Substitutions in a minibinder against a CptIN family toxin

The target is a type III toxin-antitoxin system CptIN family toxin from Mycoplasma anserisalpingitidis.

Target sequence: MKVKEGYCYHIKDEFFIKFDSQNLLINKEDNGYRPHFYAIRDFENNEILWMIPISSRIKKYKKIMNDKFSKFNRCNTIVIGEFAHRQRAFLIQNAFPIKETYIDHIHVI

Starting binder sequence: MYSDKEVYKIIVKFLYTVQKGGKSKSTKKARKLMKLAKKALLEGDPKEFLKYNKELANLDVKVN

Co-folded model of the target and the binder:
């Protein structure tokens, strides 16, 4: 499967079982698997992709953004944007590297 | 709210600034954490991987 930057993908459970035993990067949200935004391929190792988790919990992340703006007069770690005609929070602060082999399939609308 | 094209630009700018050219203490620390997370990923070390991802998530990164 050829992956493209700027698209969202679902990641195999195997990755989270191996690397996220403390459930810090949840692969499930409510009744479905969380899509992850493929931002860039790593400059130093072309096996590595940088992934950004996406959340539909807009109210939660808007509050966090507002708190950061109050404290730092900026927020570089969360962006609210449109995906599939809906609002989504892009959790830049939770960016993580992954091997391409853990990508399961493209997230379709 | 940003369009999908604007979101992509914001995220790529953030990652590029941290990985290639940011000179602030926070961007230098973020770059170091990203390098450590990649190393832990390649070595298959889940404890180190989670440690560095958590530290990165909690870091106030100044990218302006």
């Amino acid at each position: 499967m050829k992956v493209k930057e700027g698209y969202c993908y679902h990641i195999k459970d195997e990755f989270f079982i191996k690397f996220d035993s403390q459930n810090l990067l949840i692969n499930k949200e409510d009744n479905g698997y969380r899509p992850h935004f493929y931002a860039i391929r790593d400059f130093e190792n072309n096996e590595i992709l940088w992934m950004i988790p996406i959340s539909s919990r807009i109210k939660k992340y808007k509050k966090i953004m507002n708190d950061k703006f109050s404290k730092f007069n900026r927020c570089n770690t969360i962006v609210i944007g449109e995906f599939a005609h809906r609002q989504r929070a892009f959790l830049i602060q939770n960016a993580f590297p992954i091997k391409e082999t853990y990508i399961d399939h493209i997230h379709v609308i | 709210m940003y369009s999908d094209k604007e979101v992509y630009k914001i995220i790529v700018k953030f990652l590029y600034t941290v990985q290639k050219g940011g000179k602030s203490k926070s961007t230098k620390k973020a770059r170091k954490l990203m390098k450590l997370a990649k190393k832990a990923l390649l070595e298959g070390d889940p404890k180190e991987f989670l440690k560095y991802n958590k530290e990165l998530a909690n870091l106030d990164v100044k990218v302006n």

All structures and binding effects described here are computed, and none has been measured.

Round 1 changes the binder's Tyr2 to Ser, Leu15 to Gly and Val63 to Phe. Against the parent sequence, the best design so far, this variant loses on predicted affinity and is dropped. Tyr2 packs on target Val79 and pairs its backbone with target Ile80 and Glu82, whereas Ser2 holds no stable contact. Gly15, lacking a side chain, gives up most of leucine's contact with target Ile40. Phe63 gains packing on target Asn76, apparently too little to compensate.

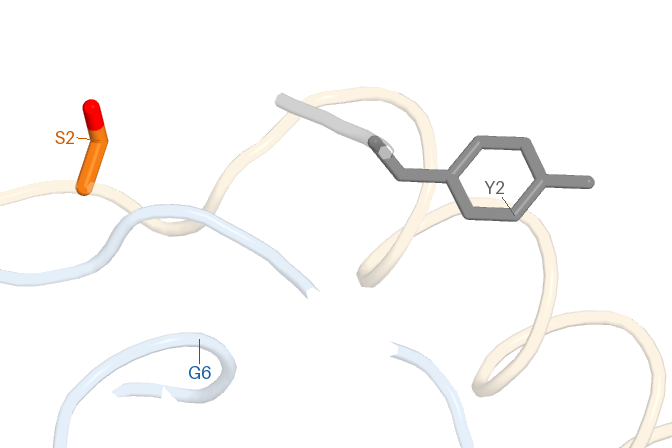
Tyr2 to Ser near target Gly6, with the old binder overlaid on the new pose, the old side chain gray, the new one orange and the target blue. In every panel, a dashed line is a polar contact in that particular model; some don't hold up in repeat predictions, and the text doesn't count them.

Round 2 changes Asp60 to Glu. By the model's reckoning, the variant binds as well as the parent sequence, which stays. The longer acid still packs on target Phe72 but moves its salt bridge from target Arg74 to Lys68, seemingly an even trade.

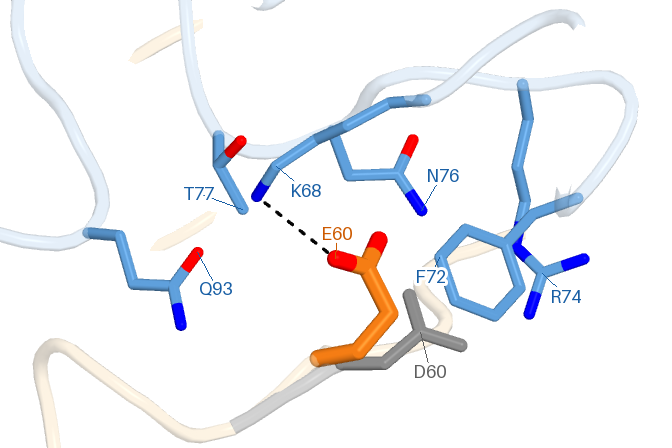
Asp60 to Glu, with target Lys68, Phe72 and Arg74.

When round 3 introduces Ile11 to Gln, Tyr16 to Pro and Asp60 to Glu, predicted binding weakens, and the variant is discarded. Ile11 in the first helix rests on target Phe37, Ile52, Phe90 and Ile92, a hydrophobic patch that polar Gln11 largely abandons. Pro16 trades target Phe43 for Ile40 and may strain the helix. Glu60, neutral alone, adds hydrogen bonds to target Asn76 and Thr77 here, so the other substitutions are the likelier causes.

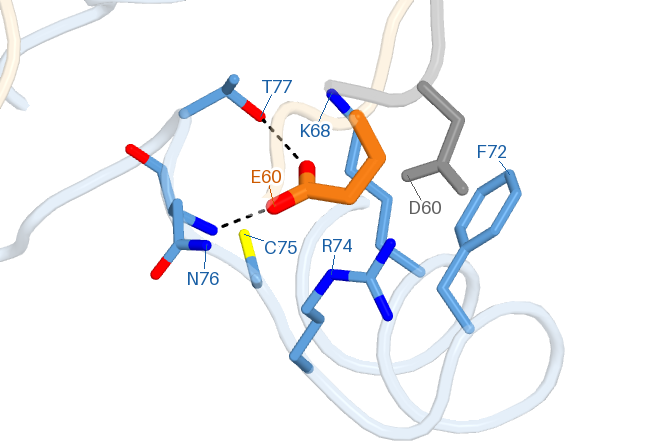
Asp60 to Glu, with target Lys68, Phe72, Asn76 and Thr77.

Round 4 brings Leu42 to Arg, Lys62 to Asp and Val63 to Glu. The prediction is no effect on binding, so the parent sequence stands. Arg42 keeps leucine's packing on target Ile48 and adds a hydrogen bond to target Asn45. In the binder's tail, Asp62 lies against target Arg74 as lysine does, and position 63 still only grazes target Asn76.

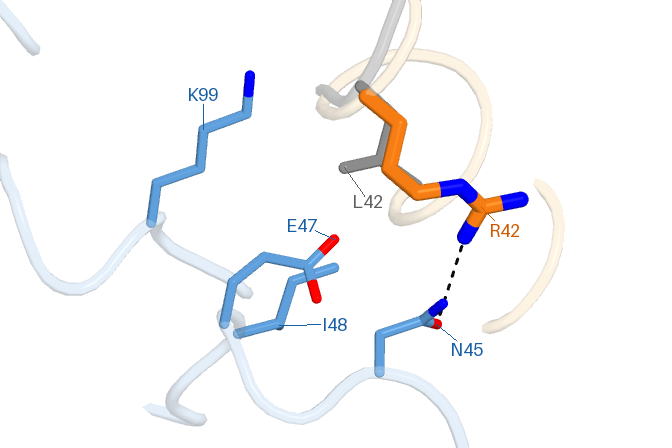
Leu42 to Arg, with target Asn45, Glu47, Ile48 and Lys99.

In round 5, with Val7 to Ile, Tyr8 to Asn and Leu50 to Met, modelled recognition of the target equals that of the parent sequence, and nothing is kept. Ile7 extends valine's packing on target Gly81 and Phe90 to Val79. Asn8 loses tyrosine's hydrogen bond to target Glu5, while Met50 holds target Phe19 and Asp20 but releases Gln22 and Leu24. Small gains and losses may cancel.

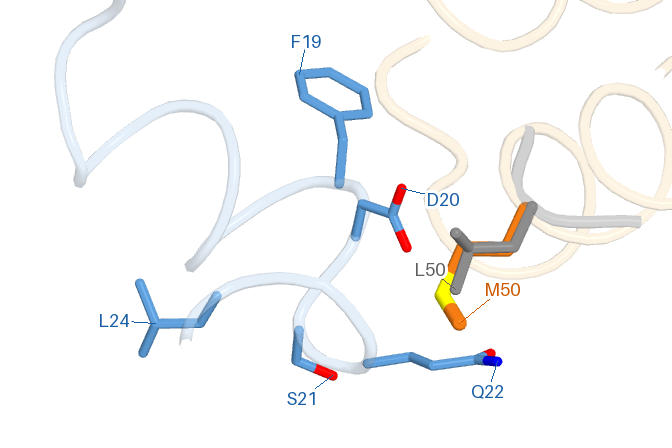
Leu50 to Met, with target Phe19, Asp20, Gln22 and Leu24.

As for round 6, with Lys38 to His, Leu41 to Glu and Leu50 to Ile, predicted binding suffers badly, and the variant is dropped. Lys38 in the second helix lies along target Ile48, Trp50 and Pro97 and forms salt bridges with target Asp42 and Glu44. The shorter, mostly uncharged histidine merely brushes Pro97. Leu41 nestles among target Phe19, Ile48, Pro97, Ile98 and Lys99, a largely nonpolar site where glutamate keeps only Phe19. Ile50 retains only target Leu24. The second helix's lost grip probably matters most, though no substitution is isolated.

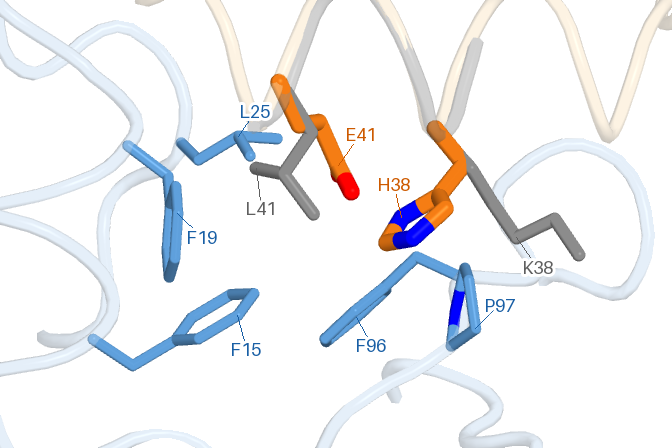
Leu41 to Glu and Lys38 to His near target Phe19 and Pro97, with the old binder overlaid on the new pose.

Round 7 changes Leu50 to Lys. Against the parent sequence, it ties on computed affinity and is not adopted. Lysine gives up packing on target Phe19 and Leu24 but forms a salt bridge with target Asp20. This third-helix position appears to accept either kind of interaction.

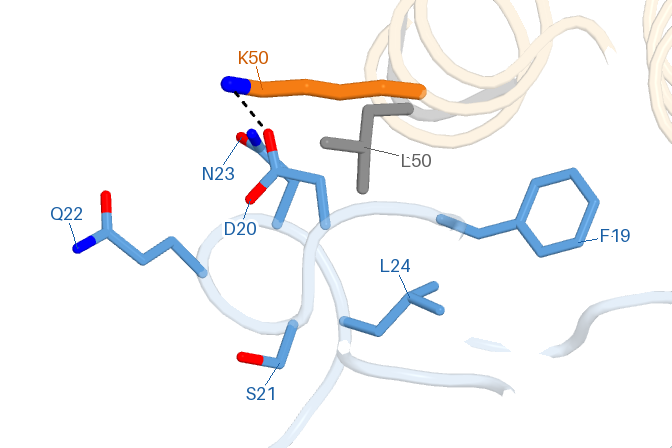
Leu50 to Lys, with target Phe19, Asp20, Asn23 and Leu24.

Round 8 changes Ala57 to Lys. The model rates the variant as good a binder as the parent sequence, which remains. Alanine scarcely reaches target Gln93 and Asn94. Lysine packs on Gln93 but finds no salt bridge, and the extra contact seems worth little.

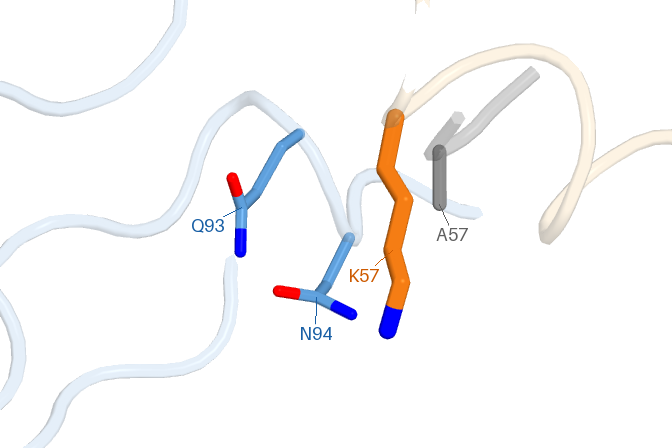
Ala57 to Lys, with target Gln93 and Asn94.

When round 9 introduces Ala40 to Gly, Leu42 to Pro and Ala57 to Arg, predicted binding is essentially unchanged, as is the parent sequence. Position 40 remains marginal to target Phe19. Pro42 leaves target Ile48 for Tyr102 and makes a backbone hydrogen bond to target Lys18, while Arg57 makes one to target Lys68. These new contacts may offset the usual cost of glycine and proline in a helix.

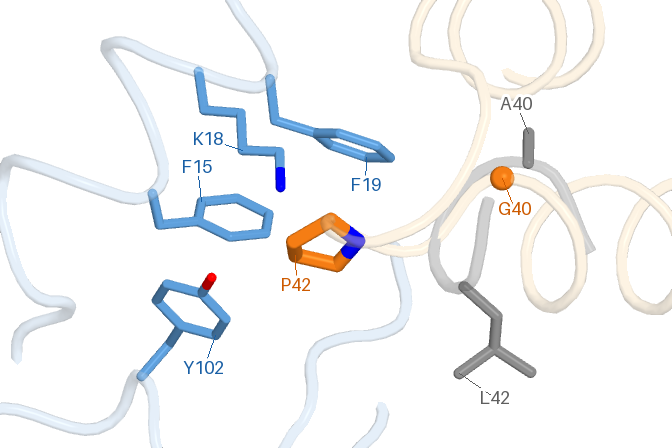
Leu42 to Pro and Ala40 to Gly near target Lys18, Phe19 and Tyr102, with the old binder overlaid on the new pose.

Round 10 tries Ala57 to Ser. The predicted verdict is no change in binding, and alanine stays. Serine, like alanine, only skims target Gln93 and Asn94. With small and long side chains both tolerated, position 57 looks peripheral.

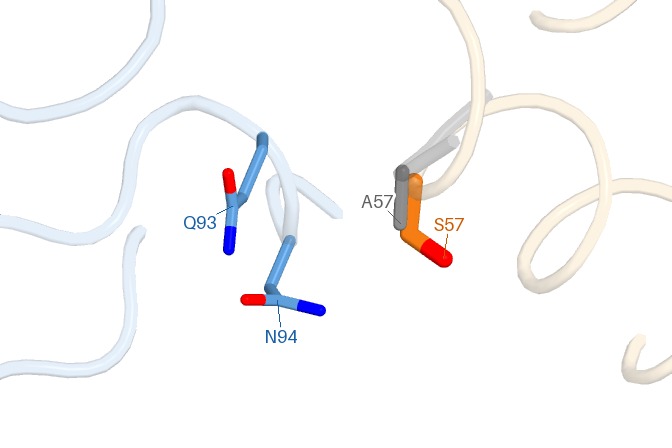
Ala57 to Ser, with target Gln93 and Asn94.

In round 11, with Asn53 to Leu, Leu56 to Phe and Asp60 to Glu, modelled recognition improves, and the variant becomes the parent sequence. Asn53 hardly meets target Ala95, Phe96 and Pro97, whereas leucine packs on Phe96, a natural partner for a nonpolar side chain. The larger Phe56 turns a glancing contact with target Gln93 into packing. Glu60 forms a salt bridge with target Lys68 and hydrogen bonds with target Thr77 and the Asn76 backbone. Since Glu60 alone is neutral, fuller packing by the third helix is a plausible cause, but the substitutions may act together.

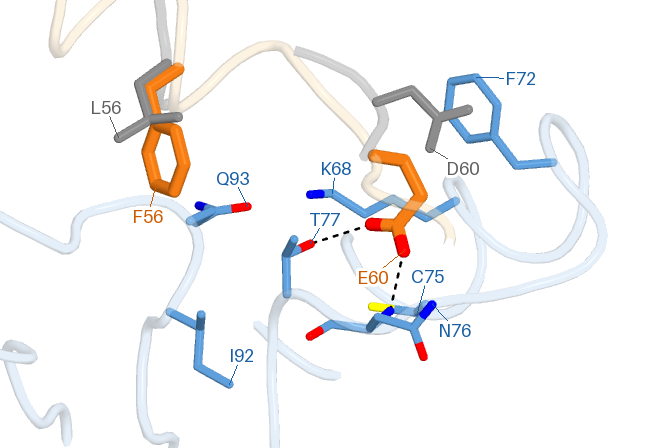
Asp60 to Glu and Leu56 to Phe, with target Lys68, Asn76, Thr77 and Gln93.

Round 12 combines Ile11 to Val, Gln19 to Lys and Leu41 to Trp. Here predicted binding suffers greatly, and the variant is discarded. The model cannot place it reliably, so there are no new contacts to read. Valine may underfill the patch around target Phe90, tryptophan may crowd the site beside target Pro97, and lysine may disturb Gln19's packing on target Phe43. All of this is conjecture.

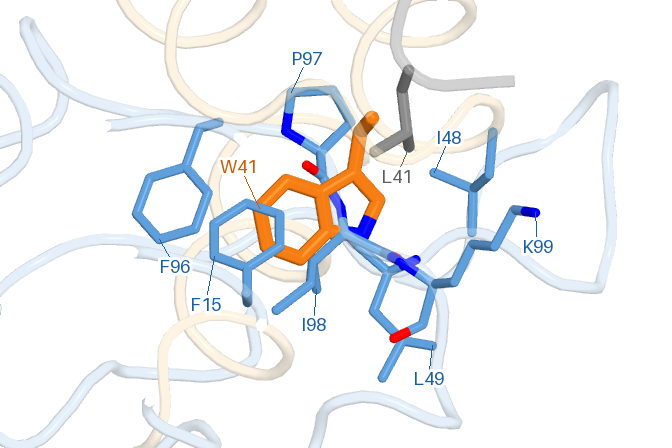
Leu41 to Trp near target Ile48, Pro97 and Ile98, with the variant overlaid on the earlier design's pose.

Round 13 changes Lys62 to Glu. Against the parent sequence, predicted affinity is level, and lysine stays. Either side chain packs on target Arg74. Reversing the charge beside an arginine might look attractive, but no salt bridge forms, just as with aspartate in round 4.

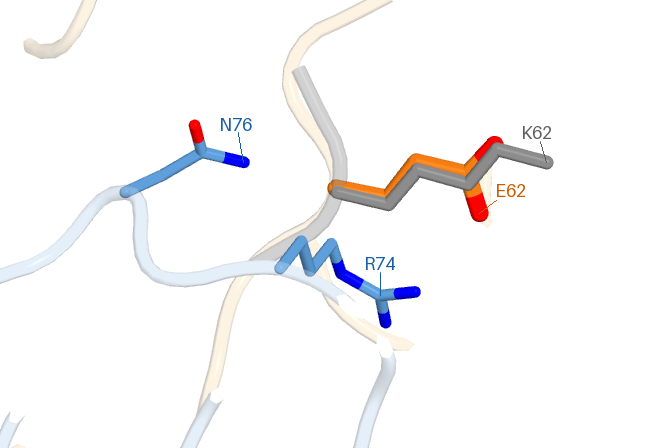
Lys62 to Glu, with target Arg74 and Asn76.

Round 14 makes Met34 to Arg, Ala37 to Gln and Glu60 to Tyr. By the model's reckoning, this is a far weaker binder, and the parent sequence stands. Arg34 still packs on target Trp50 and adds a hydrogen bond to the target's Ala95 backbone, while Gln37 remains on target Pro97. Tyr60 turns toward target Ile92 and Gln93, forfeiting the salt bridge to target Lys68 and the hydrogen bond to target Thr77. Binder Leu53 also leaves target Phe96. These losses, or placing polar groups on a nonpolar surface, could explain the drop.

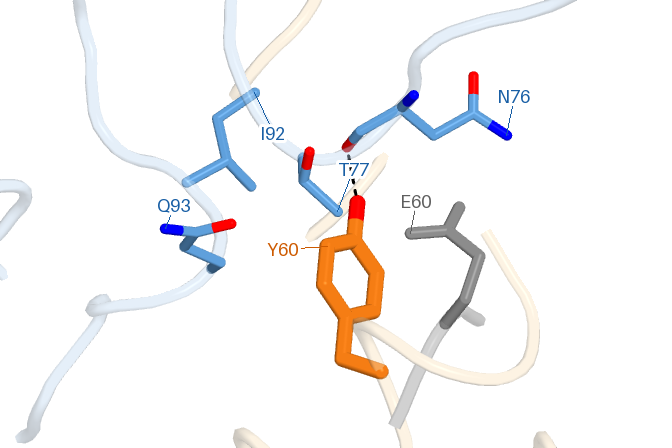
Glu60 to Tyr near target Asn76, Thr77, Ile92 and Gln93, with the old binder overlaid on the new pose.

When round 15 introduces Lys35 to Arg, computed binding is left much the same, and the substitution is not kept. Arginine forms a salt bridge with target Glu44, which lysine only grazes in the parent sequence. Competition from water may limit this pair's value.

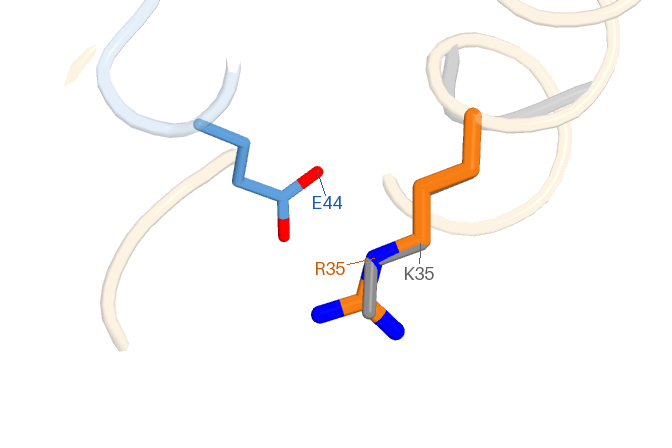
Lys35 to Arg, with target Glu44.

Round 16 tries Met34 to Phe. The prediction is enhanced binding, and Phe34 joins the parent sequence. Both residues pack on target Trp50, so the gain does not come from a new partner. A rigid aromatic ring probably fits against tryptophan better than flexible methionine does. This substitution stands alone and can take the credit.

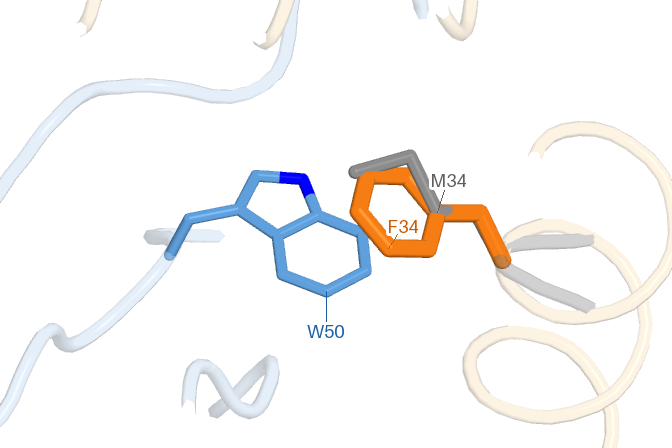
Met34 to Phe, with target Trp50.

In round 17, with Val61 to Leu, predicted recognition is far poorer than in the parent sequence, so valine stays. Leu61 keeps the backbone hydrogen bond to target Asn76 and adds one to target Arg74. However, binder Phe14 loses its packing on target Asn76 and Thr77, and binder Glu60 leaves target Cys75, though it gains a salt bridge with target Arg74. Leucine may shift the tail, but the contacts do not explain so large a loss.

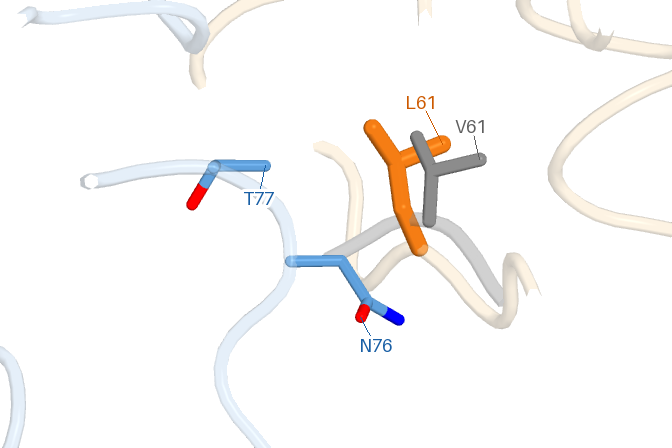
Val61 to Leu, with target Asn76 and Thr77.

Round 18 combines Phe14 to His, Lys20 to Trp and Phe34 to Met. Modelled binding suffers, and the variant is dropped. His14 keeps target Asn76 and Ile92 and adds a hydrogen bond to the Asn76 backbone, but loses target Thr77. Trp20 gains packing on target Phe43 as binder Gln19 loses it. Returning to methionine against target Trp50 undoes round 16, which may be explanation enough.

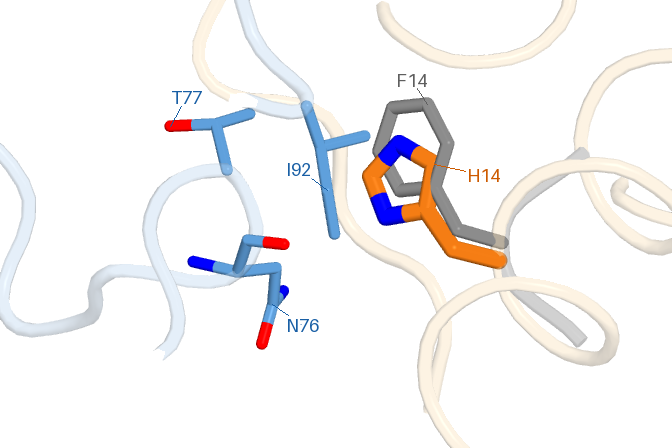
Phe14 to His, with target Asn76, Thr77 and Ile92.

Round 19 makes Tyr2 to Arg, Val7 to Phe and Phe34 to Met. Against the parent sequence, the variant loses on predicted affinity and is set aside. Phe7 broadens valine's packing to target Phe37, Val79 and Phe83, but Arg2, like serine earlier, makes no lasting contact. Met34 still meets target Trp50, and this reversion again makes the other substitutions hard to judge.

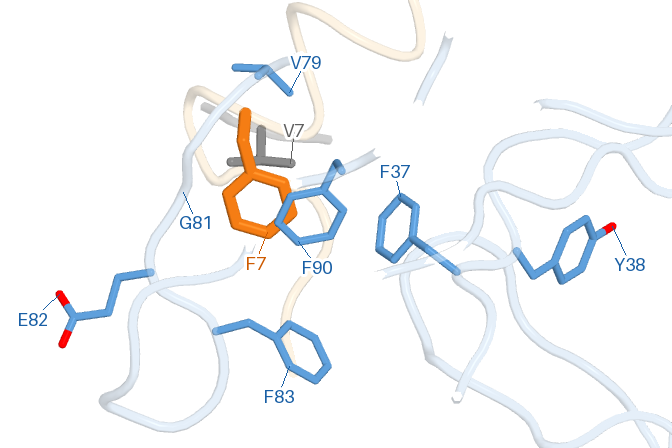
Val7 to Phe, with target Phe37, Val79, Gly81, Phe83 and Phe90.

The best design overall comes from round 16. It carries Met34 to Phe, Asn53 to Leu, Leu56 to Phe and Asp60 to Glu, and is predicted to bind far better than the starting design, with a confidently modelled interface.

Final binder sequence: MYSDKEVYKIIVKFLYTVQKGGKSKSTKKARKLFKLAKKALLEGDPKEFLKYLKEFANLEVKVN

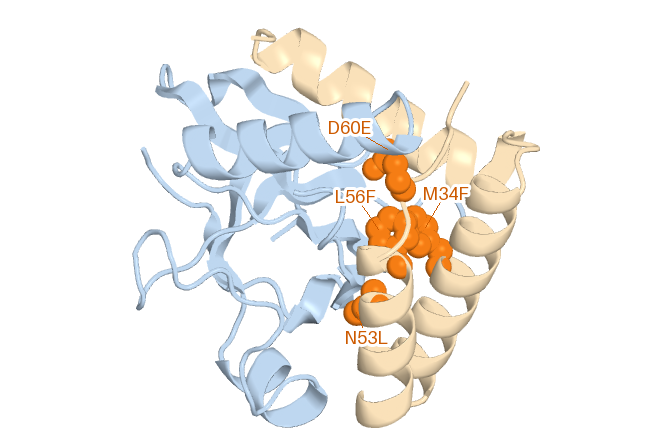
The final complex, with the target pale blue, the binder pale orange and the side chains that differ from the start as orange spheres.

For this target, the predictions favor close nonpolar packing supported by well-placed charges. The clearest preference is for phenylalanine at binder position 34, against target Trp50. Leu53 on target Phe96, Phe56 on target Gln93 and Glu60 at target Lys68 and Thr77 are favored as a group. Val61 is best retained, since even leucine is costly. On evidence from combined substitutions, the predictions also favor keeping Tyr2 on target Val79, Ile11 on target Phe90 and Ile92, Leu15 on target Ile40, Lys38 at target Asp42 and Glu44, and Leu41 on target Ile48 and Pro97.

Binder positions 35, 42, 50, 57 and 62 tolerate change, but extra polar contacts there bring no predicted gain. The predictions argue against making Ile11 or Leu41 polar or altering their size, removing the long positive side chain at position 38, and accepting a new contact at the expense of established packing nearby.